Reshaping a minibinder against a bacterial prolyl-tRNA synthetase

A histidine just past the end of a target strand marked the middle of this binding site, where a tyrosine and a methionine from the binder both rested against it. The target was a prolyl-tRNA synthetase from Gammaproteobacteria, possibly a single domain of it, and the starting design was a 74-residue minibinder. All structures, and all judgments of whether binding rose, fell or held steady, were computed rather than measured.

Target sequence: MPSQKLQAYLQQNEVKYTSIAHPLAYSAQHISHMCNVPEHQFAKAVIIKVKDKPAMVVMPANYELDFDKLKKSLHEATISLASETDFNRLFTDCELGAMPPFGNLYDIDVYVDKSLANNKEIVFNAGTHTEAIKIAYQDFVKLVKPKEAVAH

Starting binder sequence: MLRAFKSDYGYYYVEVDGEDLNNPEIKKLIFAFMKNPELKEMYKEAEELSEKYQGKDQKEFLKAFKKLREKYGV

Predicted complex (target, then binder):
């Protein structure tokens, strides 16, 4: 079942979405293959720290986060990967590593890699390692209001 | 509506419309499928049922899938 915060938020906003139940898998690339989703359409969430505050970068599964490009894009030199102890208590309705790209529901800033806008729909982890959600990219933007960035 | 698929990589997965996700009968179906990934015949029949009942009344769809669960003991 999707994260309770996420499911409630989608219902409150009357968002049309598809839930995808899949075999246990931990990497976004593996999950994308399991569900016949192109890797560039799967949006993974990477937890970072910006000036020591947790934030989220949402980017395609087929790329690794490029910190130098991200720092330049945000005009911010103080960015690093968050450790598990930095965020393990923020996402109380999610399994670790299965956080949806809805950082706004957890009071953290969300940055979206601009290349995701090339997809009409995106797929992402929904709170567990066996569940993903597919929604229109425009609905993601309306609901999350992320800041665009260059992350790869 | 619930649809069962076989990926190009040989994995089985299930799609469910978000509006149906809180239906107890749909939850039972998701659980039955995900707890039994090795029941390839059940998944193949489920894919066929999904195609047969596409656009049909949800009550008839759920009834057909309940019979499928009973057939495989899940």
């Amino acid at each position: 079942m999707p994260s309770q915060k996420l499911q409630a938020y989608l219902q409150q906003n009357e968002v049309k979405y598809t839930s995808i139940a899949h075999p246990l898998a931990y990497s976004a690339q593996h999950i994308s293959h399991m569900c016949n989703v192109p890797e560039h359409q799967f949006a993974k969430a990477v937890i970072i720290k910006v000036k020591d505050k947790p934030a989220m970068v949402v980017m395609p599964a087929n790329y690794e986060l490029d910190f130098d490009k991200l720092k330049k894009s945000l005009h911010e030199a103080t960015i690093s990967l968050a450790s598990e102890t930095d965020f393990n208590r923020l996402f109380t309705d999610c399994e670790l590593g299965a956080m949806p790209p809805f950082g706004n529901l957890y009071d953290i800033d969300v940055y979206v890699d601009k290349s995701l806008a090339n997809n009409k729909e995106i797929v992402f982890n929904a709170g567990t390692h066996t569940e993903a959600i597919k929604i229109a990219y425009q609905d993601f933007v309306k609901l999350v209001k992320p800041k665009e960035a260059v992350a790869h | 509506m619930l649809r069962a698929f076989k990926s190009d990589y040989g994995y089985y997965y299930v799609e469910v419309d978000g509006e149906d996700l809180n239906n107890p009968e749909i939850k039972k179906l998701i659980f039955a499928f995900m707890k039994n990934p090795e029941l390839k015949e059940m998944y193949k029949e489920a894919e066929e049922l999904s195609e047969k009942y596409q656009g049909k009344d949800q009550k008839e769809f759920l009834k057909a899938f309940k019979k499928l669960r009973e057939k495989y003991g899940v």

The binder's second strand ran alongside the target strand, with binder V14, V16 and G18 making backbone hydrogen bonds to target A21, S19 and Y17. Binder Y9, Y11 and Y13 reached a target helix spanning H30 to C35. Each candidate carried one substitution in the running best and was compared with it.

The first candidate, E15R, reversed the charge of a glutamate on the binder's second strand that lay against target T18. Predicted affinity fell, and the starting design remained the running best. The arginine touched target T18 and I20, and binder D8 and G18 gained hydrogen bonds, but the new positive charge sat close to target K134. Repulsion between the two probably outweighed the added contacts.

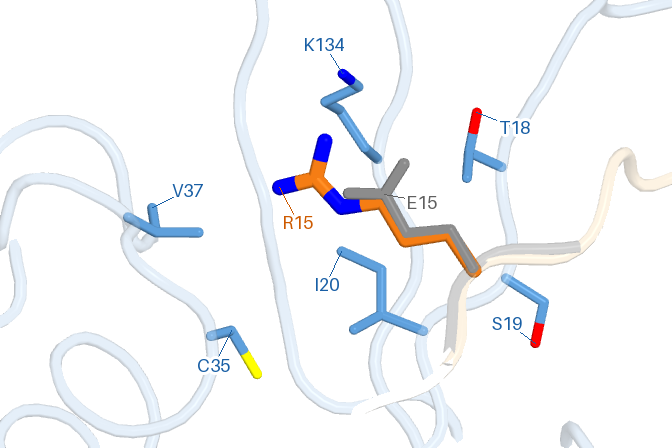
E15R near target T18, I20 and K134, with the old side chain in gray, the new one in orange and target residues in blue. Here and below, any dashes link polar atoms that lie close in one sampled model; some don't hold up in repeat predictions, and the text doesn't count them.

A4I enlarged an alanine on the binder's first strand that had no lasting contact with the target. The result was a large predicted gain, and this candidate became the running best. The isoleucine made no lasting contact either, so the interface did not explain the change. Branched hydrophobic side chains suit strands, and this one may have steadied the binder's own fold.

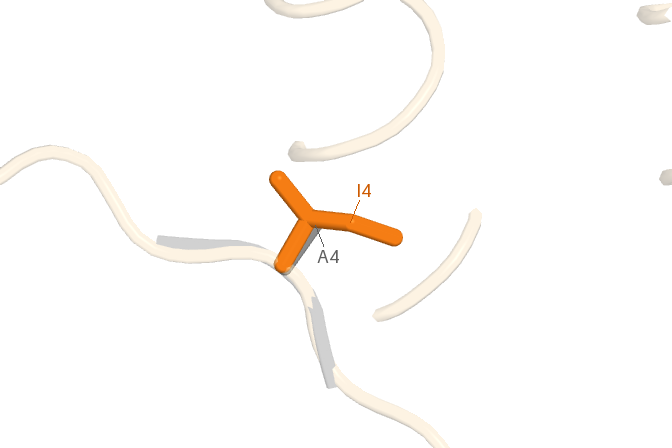
A4I, with no target residue close enough to be drawn.

Y13K put lysine in place of a second-strand tyrosine that lay against target I20, H22 and C35 and hydrogen-bonded to the C35 backbone. This candidate was expected to be a much weaker binder and was dropped. The lysine kept the hydrogen bond and the contacts with I20 and C35, and binder E15 now reached I20, but the contact with H22 was gone. A thin, charged chain was probably a poor replacement for a ring beside that histidine.

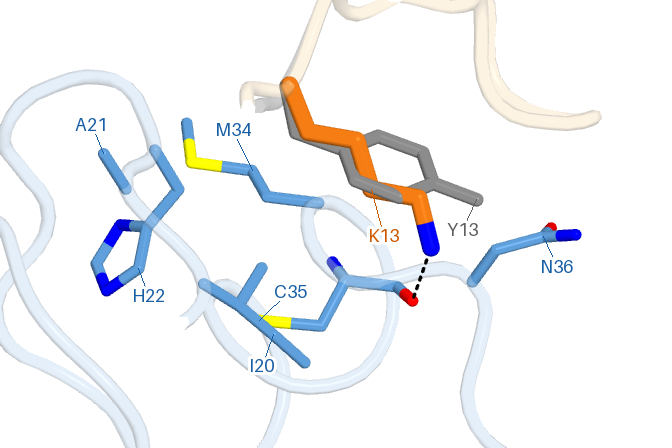
Y13K among target I20, H22, C35 and N36.

Next door, Y12Q replaced a binder tyrosine that only grazed target P23. Predicted affinity fell sharply, so the tyrosine stayed. The glutamine grazed P23 in the same way, leaving no explanation in the contacts. Since neighboring side chains on a strand point to opposite faces, Y12 may have supported the binder's own structure while Y13 faced the target.

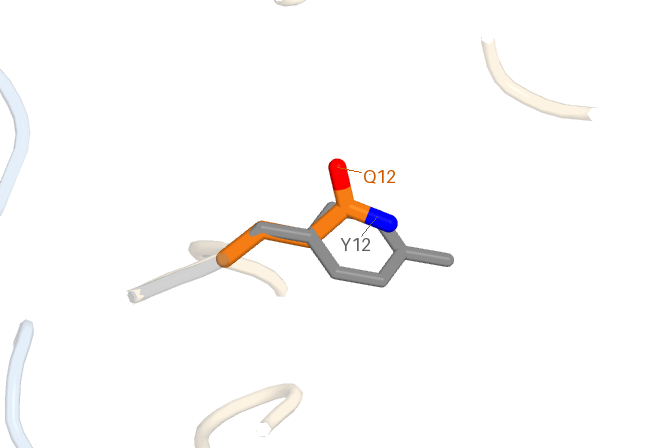
Y12Q, with no target residue near enough to appear.

M34W introduced tryptophan into the binder's first helix, where methionine had rested on target A21 and H22. The substitution was expected to reduce affinity and was not kept. The tryptophan retained both contacts and added target P23 and T130. Touching more of the target was therefore not enough, and the rigid ring may have fitted less comfortably than the flexible methionine.

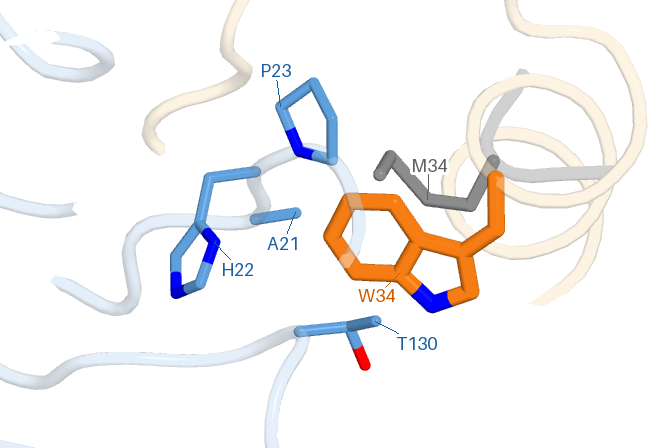
Binder M34W beside target A21, H22, P23 and T130.

V14I added one carbon to a second-strand valine whose backbone paired with target A21. This candidate was expected to be a stronger binder and became the running best, now carrying both A4I and V14I. The backbone hydrogen bond was unchanged, and no new target contact accounted for the gain. Isoleucine shares valine's preference for strands and may have filled the space beside the paired backbones more completely.

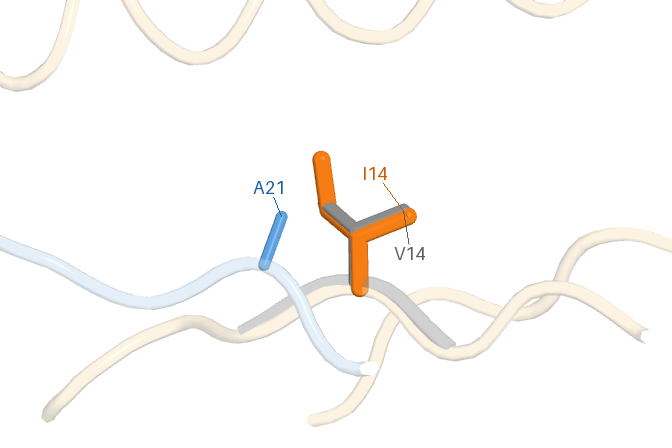
V14I next to target A21.

S7T added a methyl group to a first-strand serine that touched target M34 and hydrogen-bonded to its backbone. A predicted loss followed, and the serine was retained. The threonine only brushed target H33, M34 and N36. Binder D8 also lost its hold on N36, and binder Y11 lost its hydrogen bond to target H30. The extra bulk probably nudged this whole end of the binder away from the target helix.

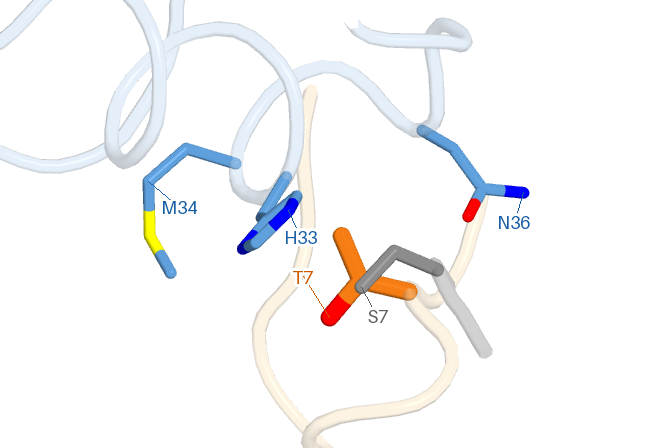
S7T facing target H33, M34 and N36.

N22Q lengthened a binder loop asparagine that, in the running best, made only glancing contact with target Q7 and Q11. Predicted affinity was essentially unchanged, and the substitution was not carried forward. The glutamine did form a hydrogen bond to Q7. Such a bond at the rim of an interface may be worth little, because water can satisfy the same groups.

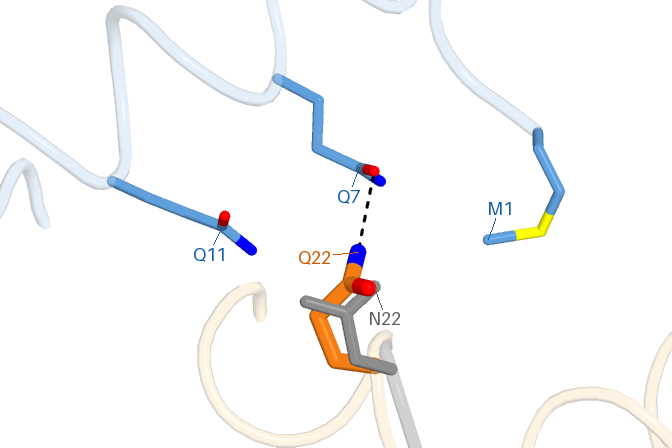
N22Q near target M1, Q7 and Q11.

M34W was then tried with V14I in place, the binder methionine still lying against target A21 and H22. This time the predicted loss was large, and the running best stood. The tryptophan gave up both contacts and leaned on target T130 instead. Binder positions 14 and 34 both adjoined A21, so the larger isoleucine may have left even less room for a bulky ring.

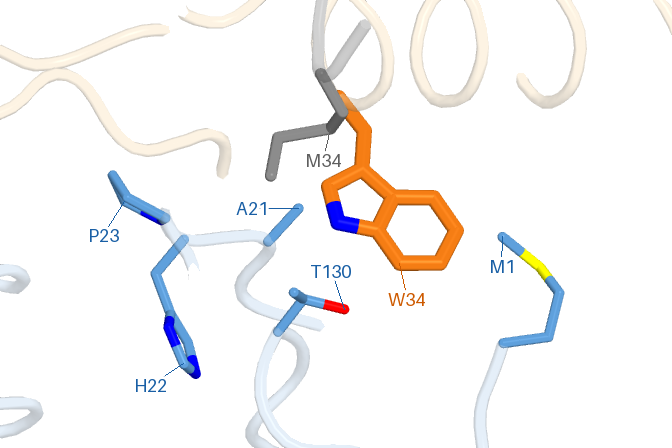
Binder M34W in the design carrying V14I, with target A21, H22, P23 and T130.

K27N shortened and neutralized a lysine in the binder's first helix that touched target M1. The candidate was expected to bind about as well as the running best, which stayed as it was. The asparagine had no persistent contact with the target, suggesting that the lysine's touch on the tip of the target chain contributed little.

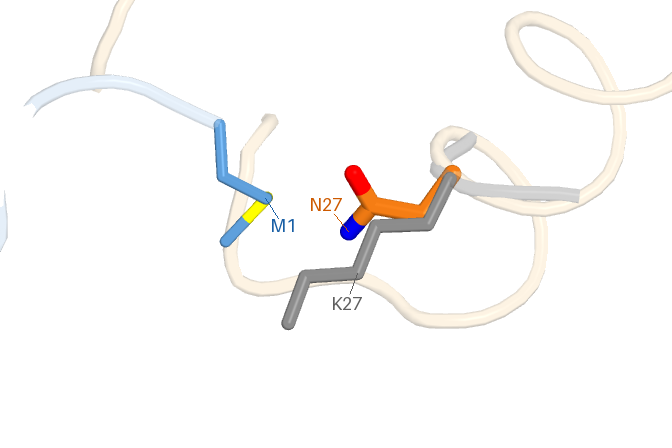
K27N beside target M1.

M34P placed proline in the same helix, replacing the methionine that met target A21 and H22. Predicted affinity declined, and the candidate was set aside. The proline touched only target T130. Binder F31 picked up target M1, while binder L21 lost target S19 and binder E15 lost a salt bridge that it made with target K134 in the running best. Proline is short, rigid and unable to donate a helical hydrogen bond, so it probably both fitted poorly and disturbed the helix.

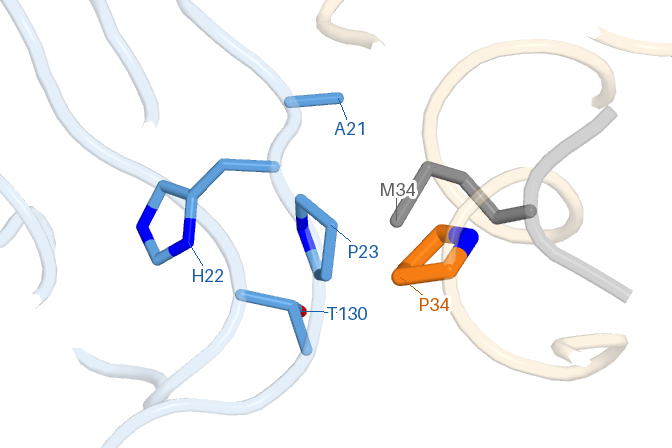
Binder M34P with target A21, H22, P23 and T130.

L21M exchanged one hydrophobic side chain for another in a binder loop, where leucine lay against target P2, Y17 and S19. Predicted affinity held steady, and the leucine was kept. The methionine touched target M1 and S19, and the salt bridge from binder E15 to target K134 was absent. This patch seemed to accept more than one arrangement of a nonpolar side chain.

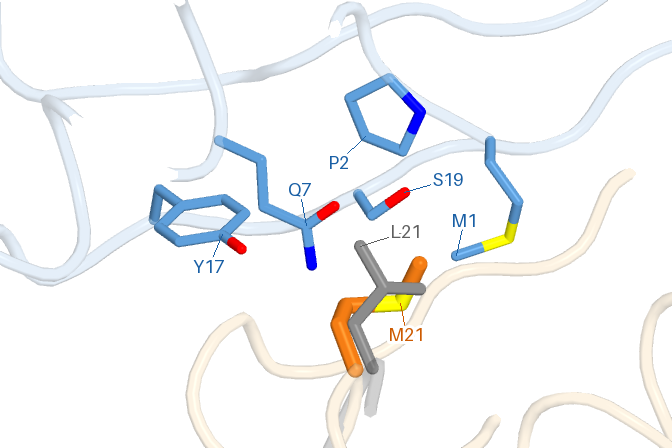
L21M among target M1, P2, Y17 and S19.

D17I replaced a second-strand aspartate that made slight contact with target Y17. There was no clear predicted gain or loss, so the running best was unchanged. The isoleucine settled against target T18, but the hydrogen bonds from binder Y13 to target C35 and from binder G18 to target Y17 disappeared, as did the E15 salt bridge. The new packing may have roughly paid for the lost polar contacts.

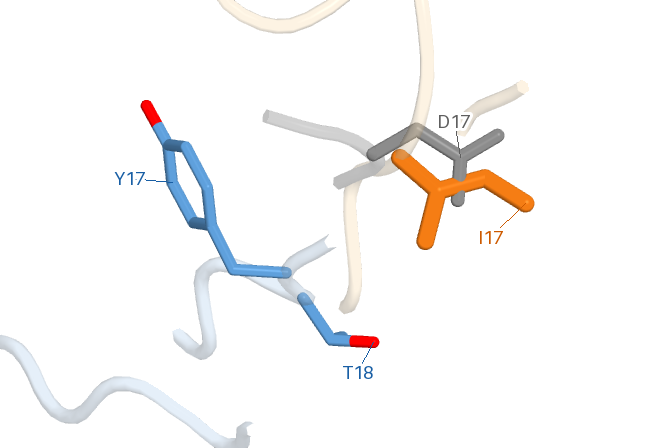
Binder D17I alongside target Y17 and T18.

V16N put a polar side chain on the second strand, at the valine whose backbone paired with target S19. It was expected to reduce affinity and was discarded. The backbone hydrogen bond survived, though binder E15 lost its salt bridge to target K134. That bridge had also vanished in candidates with unchanged predicted affinity, so a likelier cause was that asparagine suits a strand less well than valine and offers less hydrophobic surface.

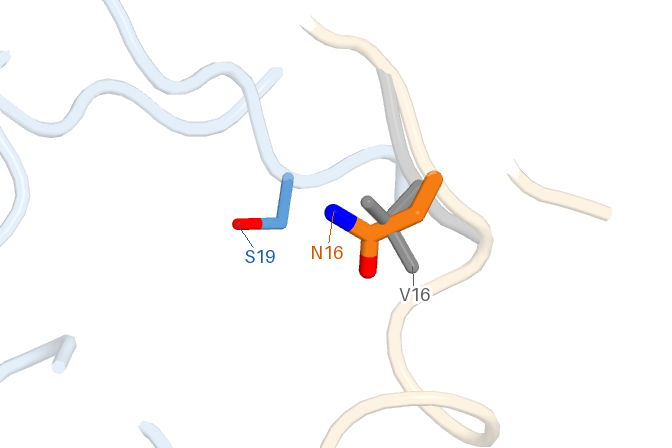
V16N opposite target S19.

M34Y brought tyrosine to the binder helix position where methionine contacted target A21 and H22. The candidate was expected to be a weaker binder, and methionine stayed. The tyrosine kept A21 but traded H22 for target T130. As with tryptophan and proline, a ring apparently could not follow this surface as closely as a slender, flexible chain.

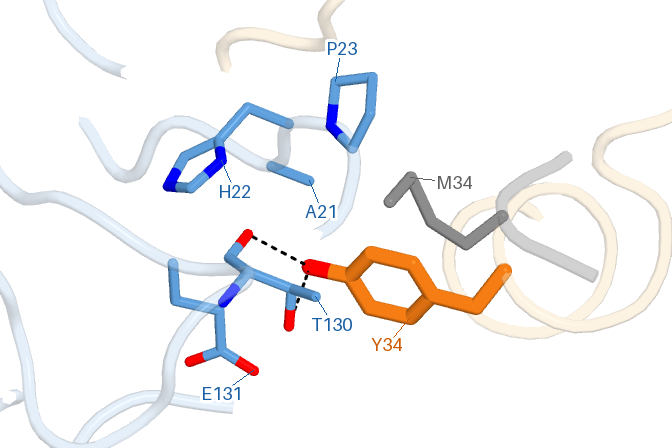
Binder M34Y near target A21, H22, T130 and E131.

Y13F removed the hydroxyl from the binder tyrosine that touched target I20, H22 and C35 and hydrogen-bonded to the C35 backbone. Predicted affinity was about the same, and the running best kept its tyrosine. The phenylalanine lost the hydrogen bond but preserved the packing and also reached target N36. Lysine had kept the bond and lost H22 at a large predicted cost, so the two substitutions together pointed to the ring as the important feature.

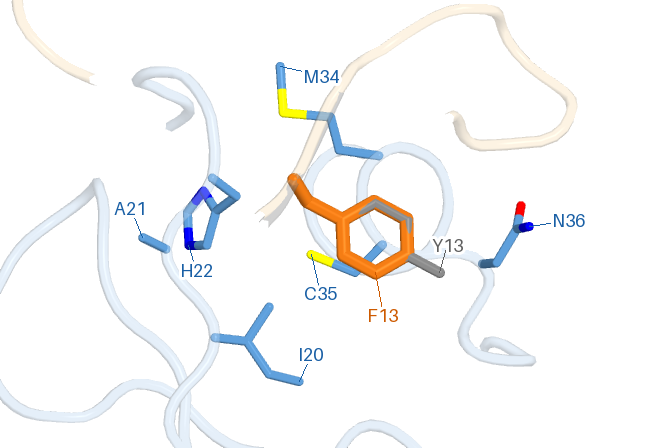
Y13F among target I20, H22, C35 and N36.

The best design overall carried A4I and V14I. It was expected to be a much stronger binder than the starting design, and its interface was modelled with confidence.

Final binder sequence: MLRIFKSDYGYYYIEVDGEDLNNPEIKKLIFAFMKNPELKEMYKEAEELSEKYQGKDQKEFLKAFKKLREKYGV

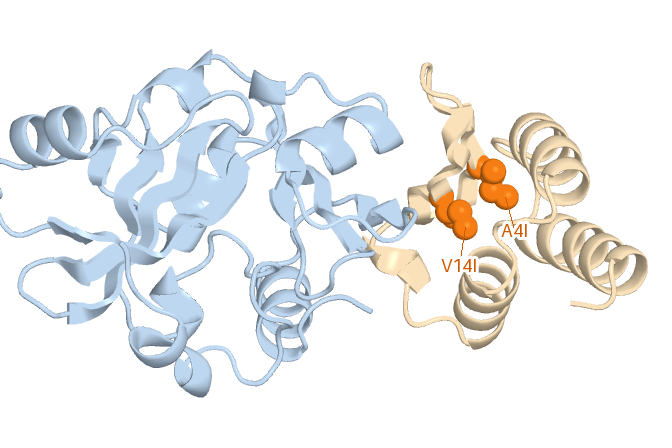
The whole final complex, with the target in pale blue, the binder in pale orange and the side chains changed by A4I and V14I as orange spheres.

The predictions favored a binder that paired its backbone with target A21, S19 and Y17 through positions 14, 16 and 18. Branched hydrophobic side chains suited the strands, with isoleucine preferred at 4 and 14 and valine over asparagine at 16. Tyrosine at 12 was strongly preferred to glutamine. Positions 4 and 12 mattered greatly despite little or no target contact, probably by supporting the fold.

Around target H22, the predictions favored an aromatic ring at binder position 13 and a flexible methionine at 34. Against the target helix, a small serine at binder position 7 went with intact contacts from D8 and Y11, and near target K134, glutamate at 15 did better than arginine. Binder positions 17, 21, 22 and 27 each tolerated the one alternative tried. The changes to avoid were a positive charge at 13 or 15, added bulk at 7, a polar amide at 12 or 16, and a large ring or proline at 34.